# Changing a minibinder against ribosomal protein uL6

The target is large ribosomal subunit protein uL6 from Myxococcia.

Target sequence: MSSEGQSEFVVSRVGKAPVALPPKVTVAVAGDVVTVKGPLGTLVRTFKGVTFEQQAGQILVHPVENTRTGKALHGLGRNLLRNMVQGVTAGYKKELDVQGVGFKVEQIGQALKLSVGYSHPVHFVLPKGVECKIDKLTHIELTSTDKELLGQTAATLRSIRSPEPYKGKGIRYSGEKVRQKAGKSGGKGAKKK

Starting binder sequence: DDEIEELEEELEVYIEAFKDYVEALKKAKSEARKKFILQQLKNVREYIIDAIEKIIEKKEENQ

Structure prediction before any mutation:
Amino acid sequence: MSSEGQSEFVVSRVGKAPVALPPKVTVAVAGDVVTVKGPLGTLVRTFKGVTFEQQAGQILVHPVENTRTGKALHGLGRNLLRNMVQGVTAGYKKELDVQGVGFKVEQIGQALKLSVGYSHPVHFVLPKGVECKIDKLTHIELTSTDKELLGQTAATLRSIRSPEPYKGKGIRYSGEKVRQKAGKSGGKGAKKK
Amino acid sequence: DDEIEELEEELEVYIEAFKDYVEALKKAKSEARKKFILQQLKNVREYIIDAIEKIIEKKEENQ
Repeated sequence: MSSEGQSEFVVSRVGKAPVALPPKVTVAVAGDVVTVKGPLGTLVRTFKGVTFEQQAGQILVHPVENTRTGKALHGLGRNLLRNMVQGVTAGYKKELDVQGVGFKVEQIGQALKLSVGYSHPVHFVLPKGVECKIDKLTHIELTSTDKELLGQTAATLRSIRSPEPYKGKGIRYSGEKVRQKAGKSGGKGAKKK
Repeated sequence: DDEIEELEEELEVYIEAFKDYVEALKKAKSEARKKFILQQLKNVREYIIDAIEKIIEKKEENQ
């Protein structure tokens, strides 16, 4: 590939790996702005420290600077592009569970109403680009083409009422193991043993 | 009118969420958190405007 004039660059091993483009996915590069279109939608992102070489069925990502920072941006940029392609092709999903007696979640328009043990419900507005399904008032399924947005959304939801260490009440990722303390709710002794 | 009542409930929820995000913005410690909250405030503003416009349209149709 004569187009890789970075033969002297210190490059990321991850960054060198081509990003495969499934047939229904297109990528348009305008300066440092990259648009990825696919079956599930369109993502637009500004990249730093990389350039792109589009080939049949794949894209190569190249570093701009021959520095330690340039190597890091090279790997980051390639992974970001891959995530965008995967997001518009298959999408991303995060699942959370609301645990506790009387705890529940309901969807009202673009907002979730969370009854999670505070004196008033907490309202959480879904970001644009995140879809939500509620099952049995306690199971939250979030989906998005944008992996980073989905992660931020899920983390914010969990932070509204993080799982407590004794009964595990709160909002947790599905399958998350919650550290629990033994003997904490035991009888009232002045001295622990 | 059931549609209008549902939209009015949505509007109330968005207004409460807006108030909650303003309080969260005051307490935010990191720039990443502030940026996320500001984006959410922008989204909620748009949802409020959309709900209001739909209510107006439905009331005009009922005339």

All structures and binding outcomes here are computational predictions, not measurements.

1. Does I37L improve the fit with the target? No, predicted binding is about the same. The starting binder cannot be placed reliably on the target, and L37, in its second helix, finds no consistent partner there. The starting design remains the parent sequence, on which the next candidate is built.

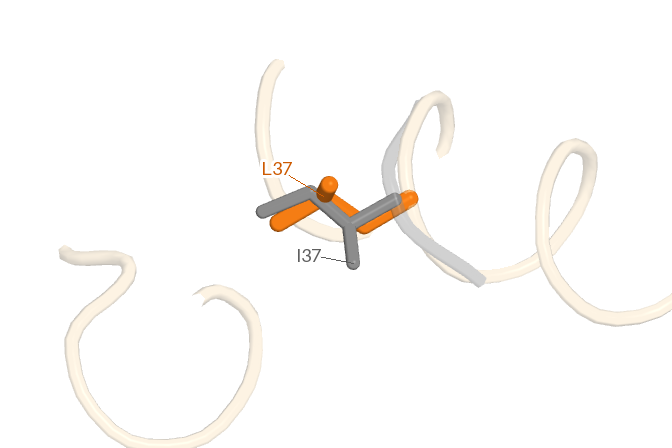
The I37L change, with the old side chain gray and the new one orange; target residues, blue in other close-ups, are too distant to appear. Here and below, any dashes link polar atoms that lie close in one sampled model; the text follows the consensus of the predictions, so the two can differ.

2. Does the R33L+E46Q candidate hold onto the target as well as its parent? Yes, and it is predicted to hold better. In the second helix, L33 now grazes target Q152 and T156, while Q46 has no lasting contact. Removing two charges may help this helix settle against the target, but such sparse contacts explain little, and neither change can be credited alone. Both enter the parent sequence.

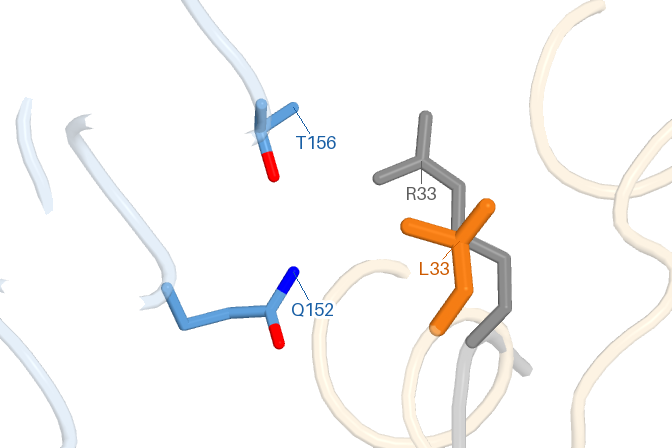
R33L beside target Q152 and T156.

3. Does V44A compromise binding? It doesn't; it strengthens predicted binding. V44, in the second helix, rests against target V125, which the smaller alanine only brushes. Binder Y21 moves its hydrogen bond from the backbone of target V125 to that of H123. Binder F36 leaves target P127 and Q152 for F124, which binder Q40 now meets too. Less bulk at position 44 probably lets the helices seat differently. The change is kept.

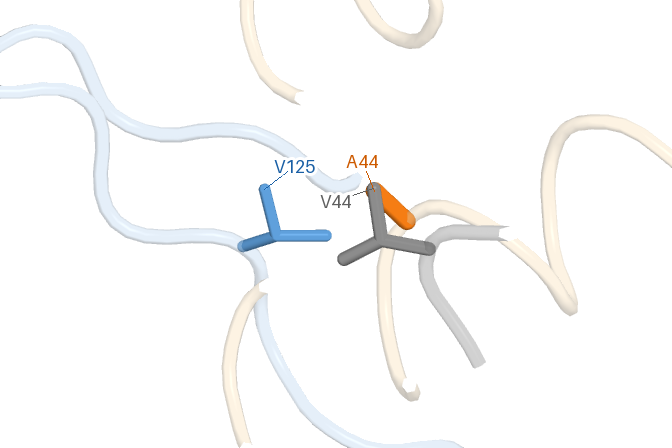
V44A beside target V125.

4. What is the binding outcome of F36H? A predicted reduction. F36, in the second helix, lies against target F124 and T156, whereas histidine keeps only T156. Binder Q40 and N43 also lose their packing against target V125. The smaller, more polar ring seems a poorer partner for the target's phenylalanine. The parent sequence keeps F36.

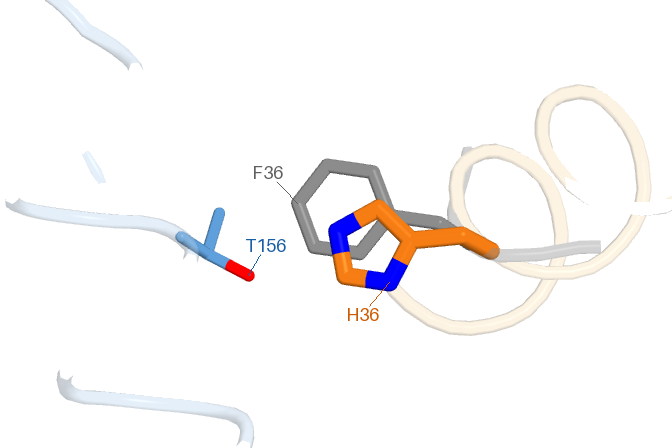
F36H near target T156, with the old binder laid onto the new pose.

5. Does Y14S+N43Y make the two surfaces more complementary? No, modelled binding is far worse. In the parent, Y14 of the first helix lies against target Q110 and A111 and hydrogen-bonds to the Q110 backbone. Binder N43 bonds to the backbone of target V125 and touches V125 and P127. The candidate has no reliable placement. Serine may be too short for the first role, or tyrosine too bulky for the second. Neither is kept.

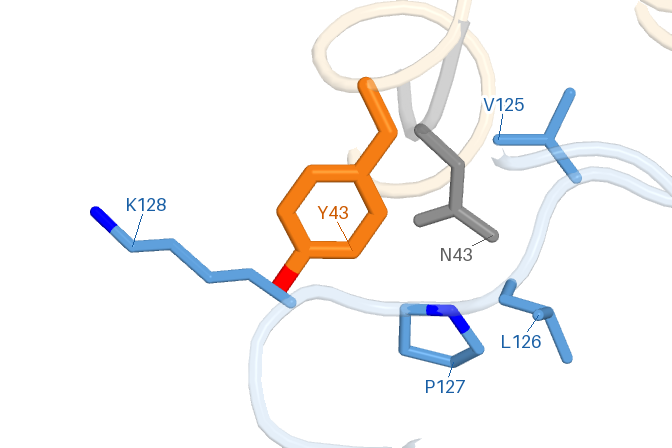
N43Y with target V125, L126, P127 and K128.

6. With D20E, does the binder hold on as well as before? Yes, and even better in the prediction. D20, in the first helix, scarcely reaches target H123, while E20 forms a hydrogen bond with it. Glutamate carries the same charge on a side chain one carbon longer, so the gain probably comes from reach. E20 joins the parent sequence.

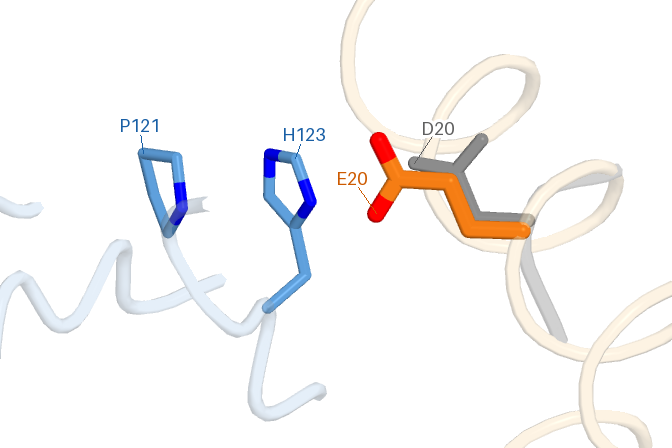
D20E with target P121 and H123.

7. Does E9K weaken binding? No, predicted binding is intact, at about the same level. E9, in the first helix, only skims target I108, and lysine makes no persistent contact. Binder Y47 gains a hydrogen bond to the backbone of target P127, without evident benefit. Position 9 seems too peripheral for a charge reversal to matter. The parent sequence stays as it is.

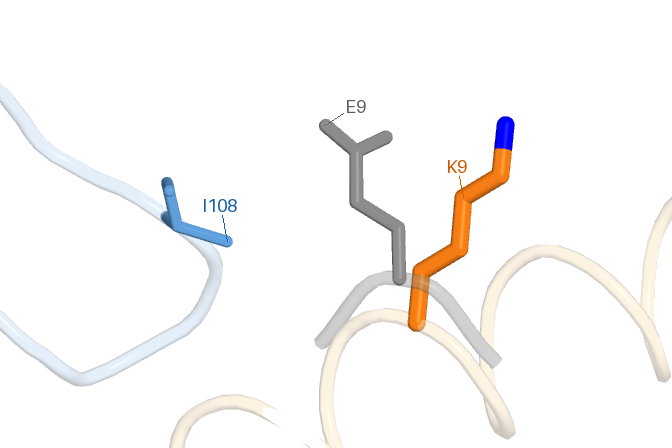
E9K near target I108.

8. What does A17L+D50W do to binding? It brings a large predicted reduction. In the parent, A17 of the first helix sits against target H123, and D50 of the second lightly touches target K128. The candidate has no dependable bound arrangement. Leucine may overfill a space suited to alanine, although the bulky tryptophan could also contribute. Both changes are dropped.

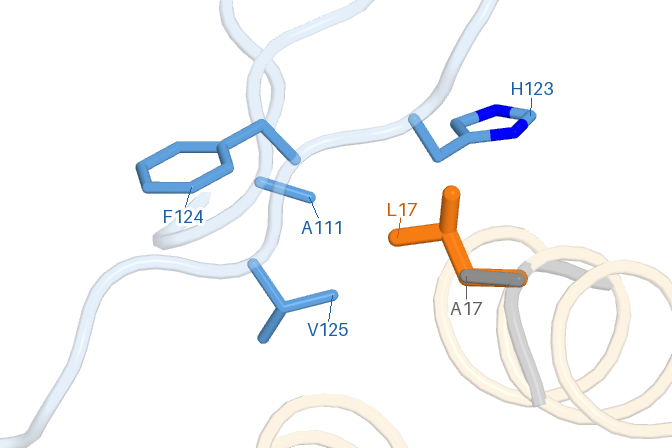
A17L laid onto the parent's pose, with target A111, H123, F124 and V125.

9. Does Y47M+E57Q improve the match at the interface? Yes, computed binding improves. Y47, in the second helix, contacts target Q110 and V125 and hydrogen-bonds to the backbones of L126 and K128. Methionine gives up those bonds but fits against Q110, V125 and K128. Binder N43 gains packing with target L126, and binder Q46 with K128, while binder E16 and Y21 lose theirs with target H123. A flexible, nonpolar side chain may let the second helix settle more snugly. Binder position 57 has no regular contact before or after, but its contribution cannot be separated. Both changes carry forward.

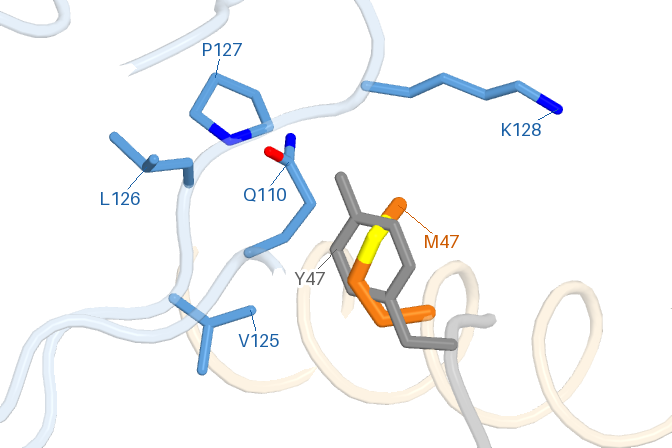
Y47M among target Q110, V125, L126, P127 and K128.

10. Does the A17L+Y21F candidate keep its parent's grip? No, it is predicted to hold on far less well. Both first-helix positions normally meet target H123: A17 rests against it, and Y21 hydrogen-bonds to its backbone. The candidate cannot be positioned with confidence. Crowding by leucine, loss of the tyrosine hydroxyl, or both could be responsible. The parent sequence is unchanged.

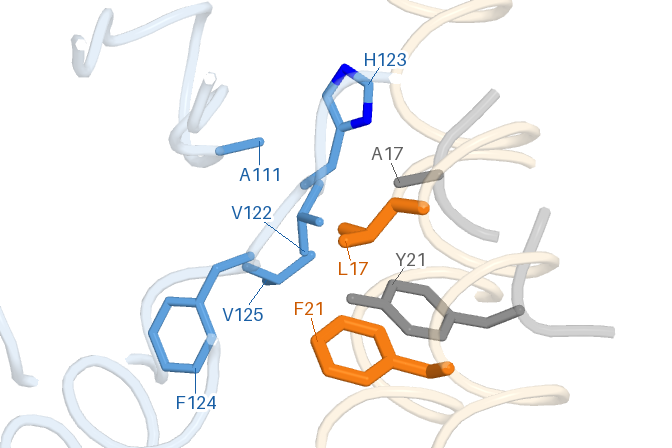
A17L+Y21F with target A111, V122, H123, F124 and V125.

11. Is binding compromised by E16D+A17L? Yes, severely, according to the prediction. In the parent's first helix, E16 only brushes target H123, while A17 nestles against it. Again no trustworthy complex emerges. A17L has now fared badly with three different companions, which suggests that leucine is too large here, though it has not been tested alone. Neither change is retained.

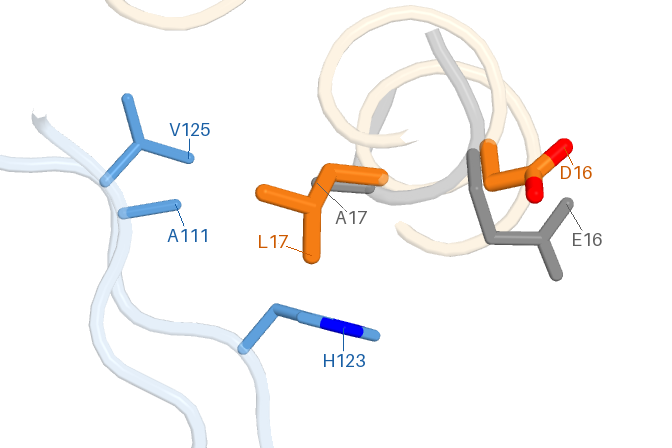
E16D+A17L laid onto the parent's pose, with target A111, H123 and V125.

12. How does binding respond to Q40K? With a large computed drop. Q40, in the second helix, lies against target F124 and V125 and hydrogen-bonds to the V125 backbone. With lysine alone, the binder loses its well-defined placement. A neutral amide can both donate and accept hydrogen bonds, whereas lysine only donates and probably brings a charge into a closely packed spot. Q40 stays.

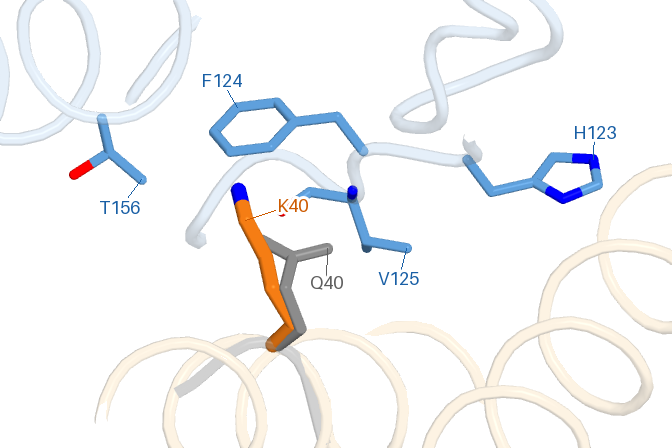
Q40K laid onto the parent's pose, with target H123, F124, V125 and T156.

13. Does Y21F+E53R improve complementarity with the target? No, predicted binding worsens greatly. Lacking the hydroxyl, F21 cannot hydrogen-bond to the backbone of target H123, and it only grazes H123 and V125. Binder F36 also loses its packing against target I160. Position 53, in the second helix, has no stable contact with either side chain, so the missing bond is the likelier cause. Both changes are set aside.

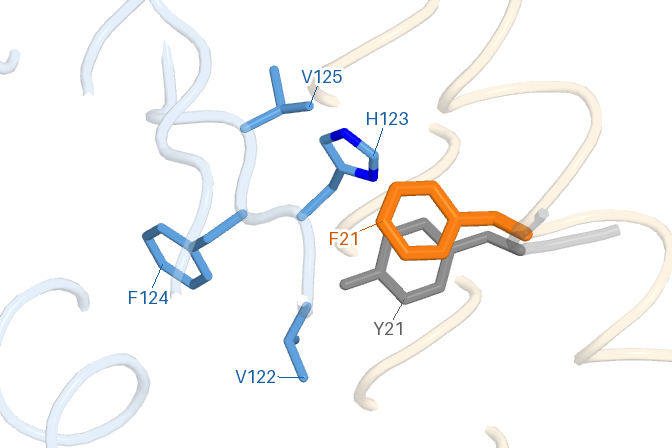
Y21F with target V122, H123, F124 and V125.

14. Does the K19I+Y21F candidate hold the target as firmly as the parent does? No, its modelled hold is much weaker. Position 19, in the first helix, makes no sustained contact either way. F21 does lie against target H123 this time, but the backbone hydrogen bond is again absent, suggesting that ring packing cannot replace it. The parent sequence keeps K19 and Y21.

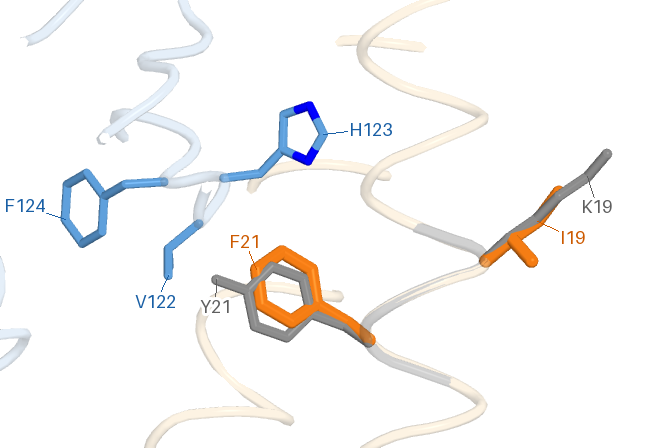
K19I+Y21F with target V122, H123 and F124.

15. Does Q46D+I52T impair binding? No, predicted binding is essentially unchanged. Both positions are in the second helix. D46 rests against target K128 as Q46 does, and neither I52 nor T52 consistently meets the target. The added negative charge beside the lysine brings no evident advantage, and the changes are not carried forward.

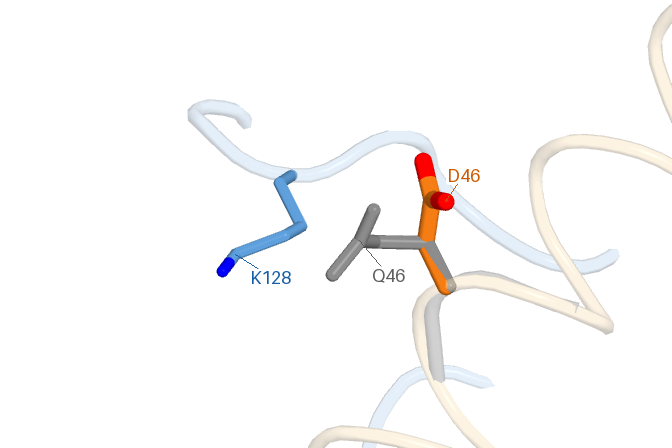
Q46D beside target K128.

The best design carries R33L+E46Q, V44A, D20E and Y47M+E57Q. It has a confidently modelled interface and is predicted to bind far better than the starting binder.

Final binder sequence: DDEIEELEEELEVYIEAFKEYVEALKKAKSEALKKFILQQLKNARQMIIDAIEKIIQKKEENQ

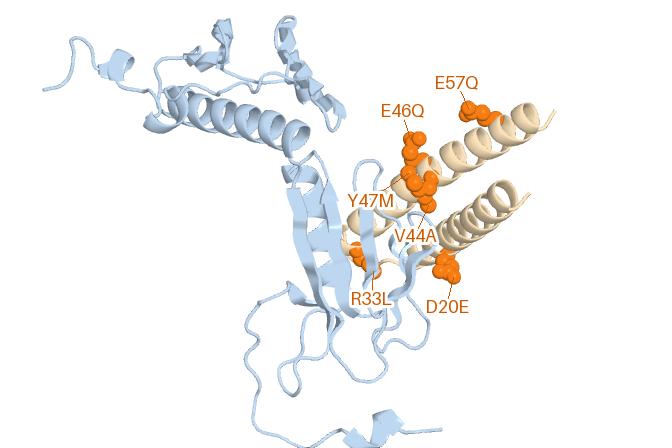
The whole final complex, with the target pale blue, the binder pale orange and side chains that differ from the start as orange spheres.

The predictions favor a binder whose side chains hydrogen-bond to the target's backbone, especially along the strand containing H123 to V125. Binder Y21 bonds to target H123, binder Q40 and N43 to target V125, and binder Y14 to Q110 in a target loop. This points to tyrosines at binder positions 14 and 21 and neutral amides at 40 and 43, although only position 40 is tested alone.

Around these bonds, the predictions favor a nonpolar aromatic ring at binder position 36, against target F124, T156 and I160, and a small alanine at 44 and probably at 17. Glutamate at 20 reaches target H123, and methionine at 47 appears to suit target Q110, V125 and K128. Binder E10 and V13 add packing against target I108, while binder D50 forms a salt bridge with target K128.

The predictions argue against lysine at binder position 40 and histidine at 36. From paired changes, they also discourage leucine at 17, removal of the hydroxyl at 21, and the combination Y14S+N43Y.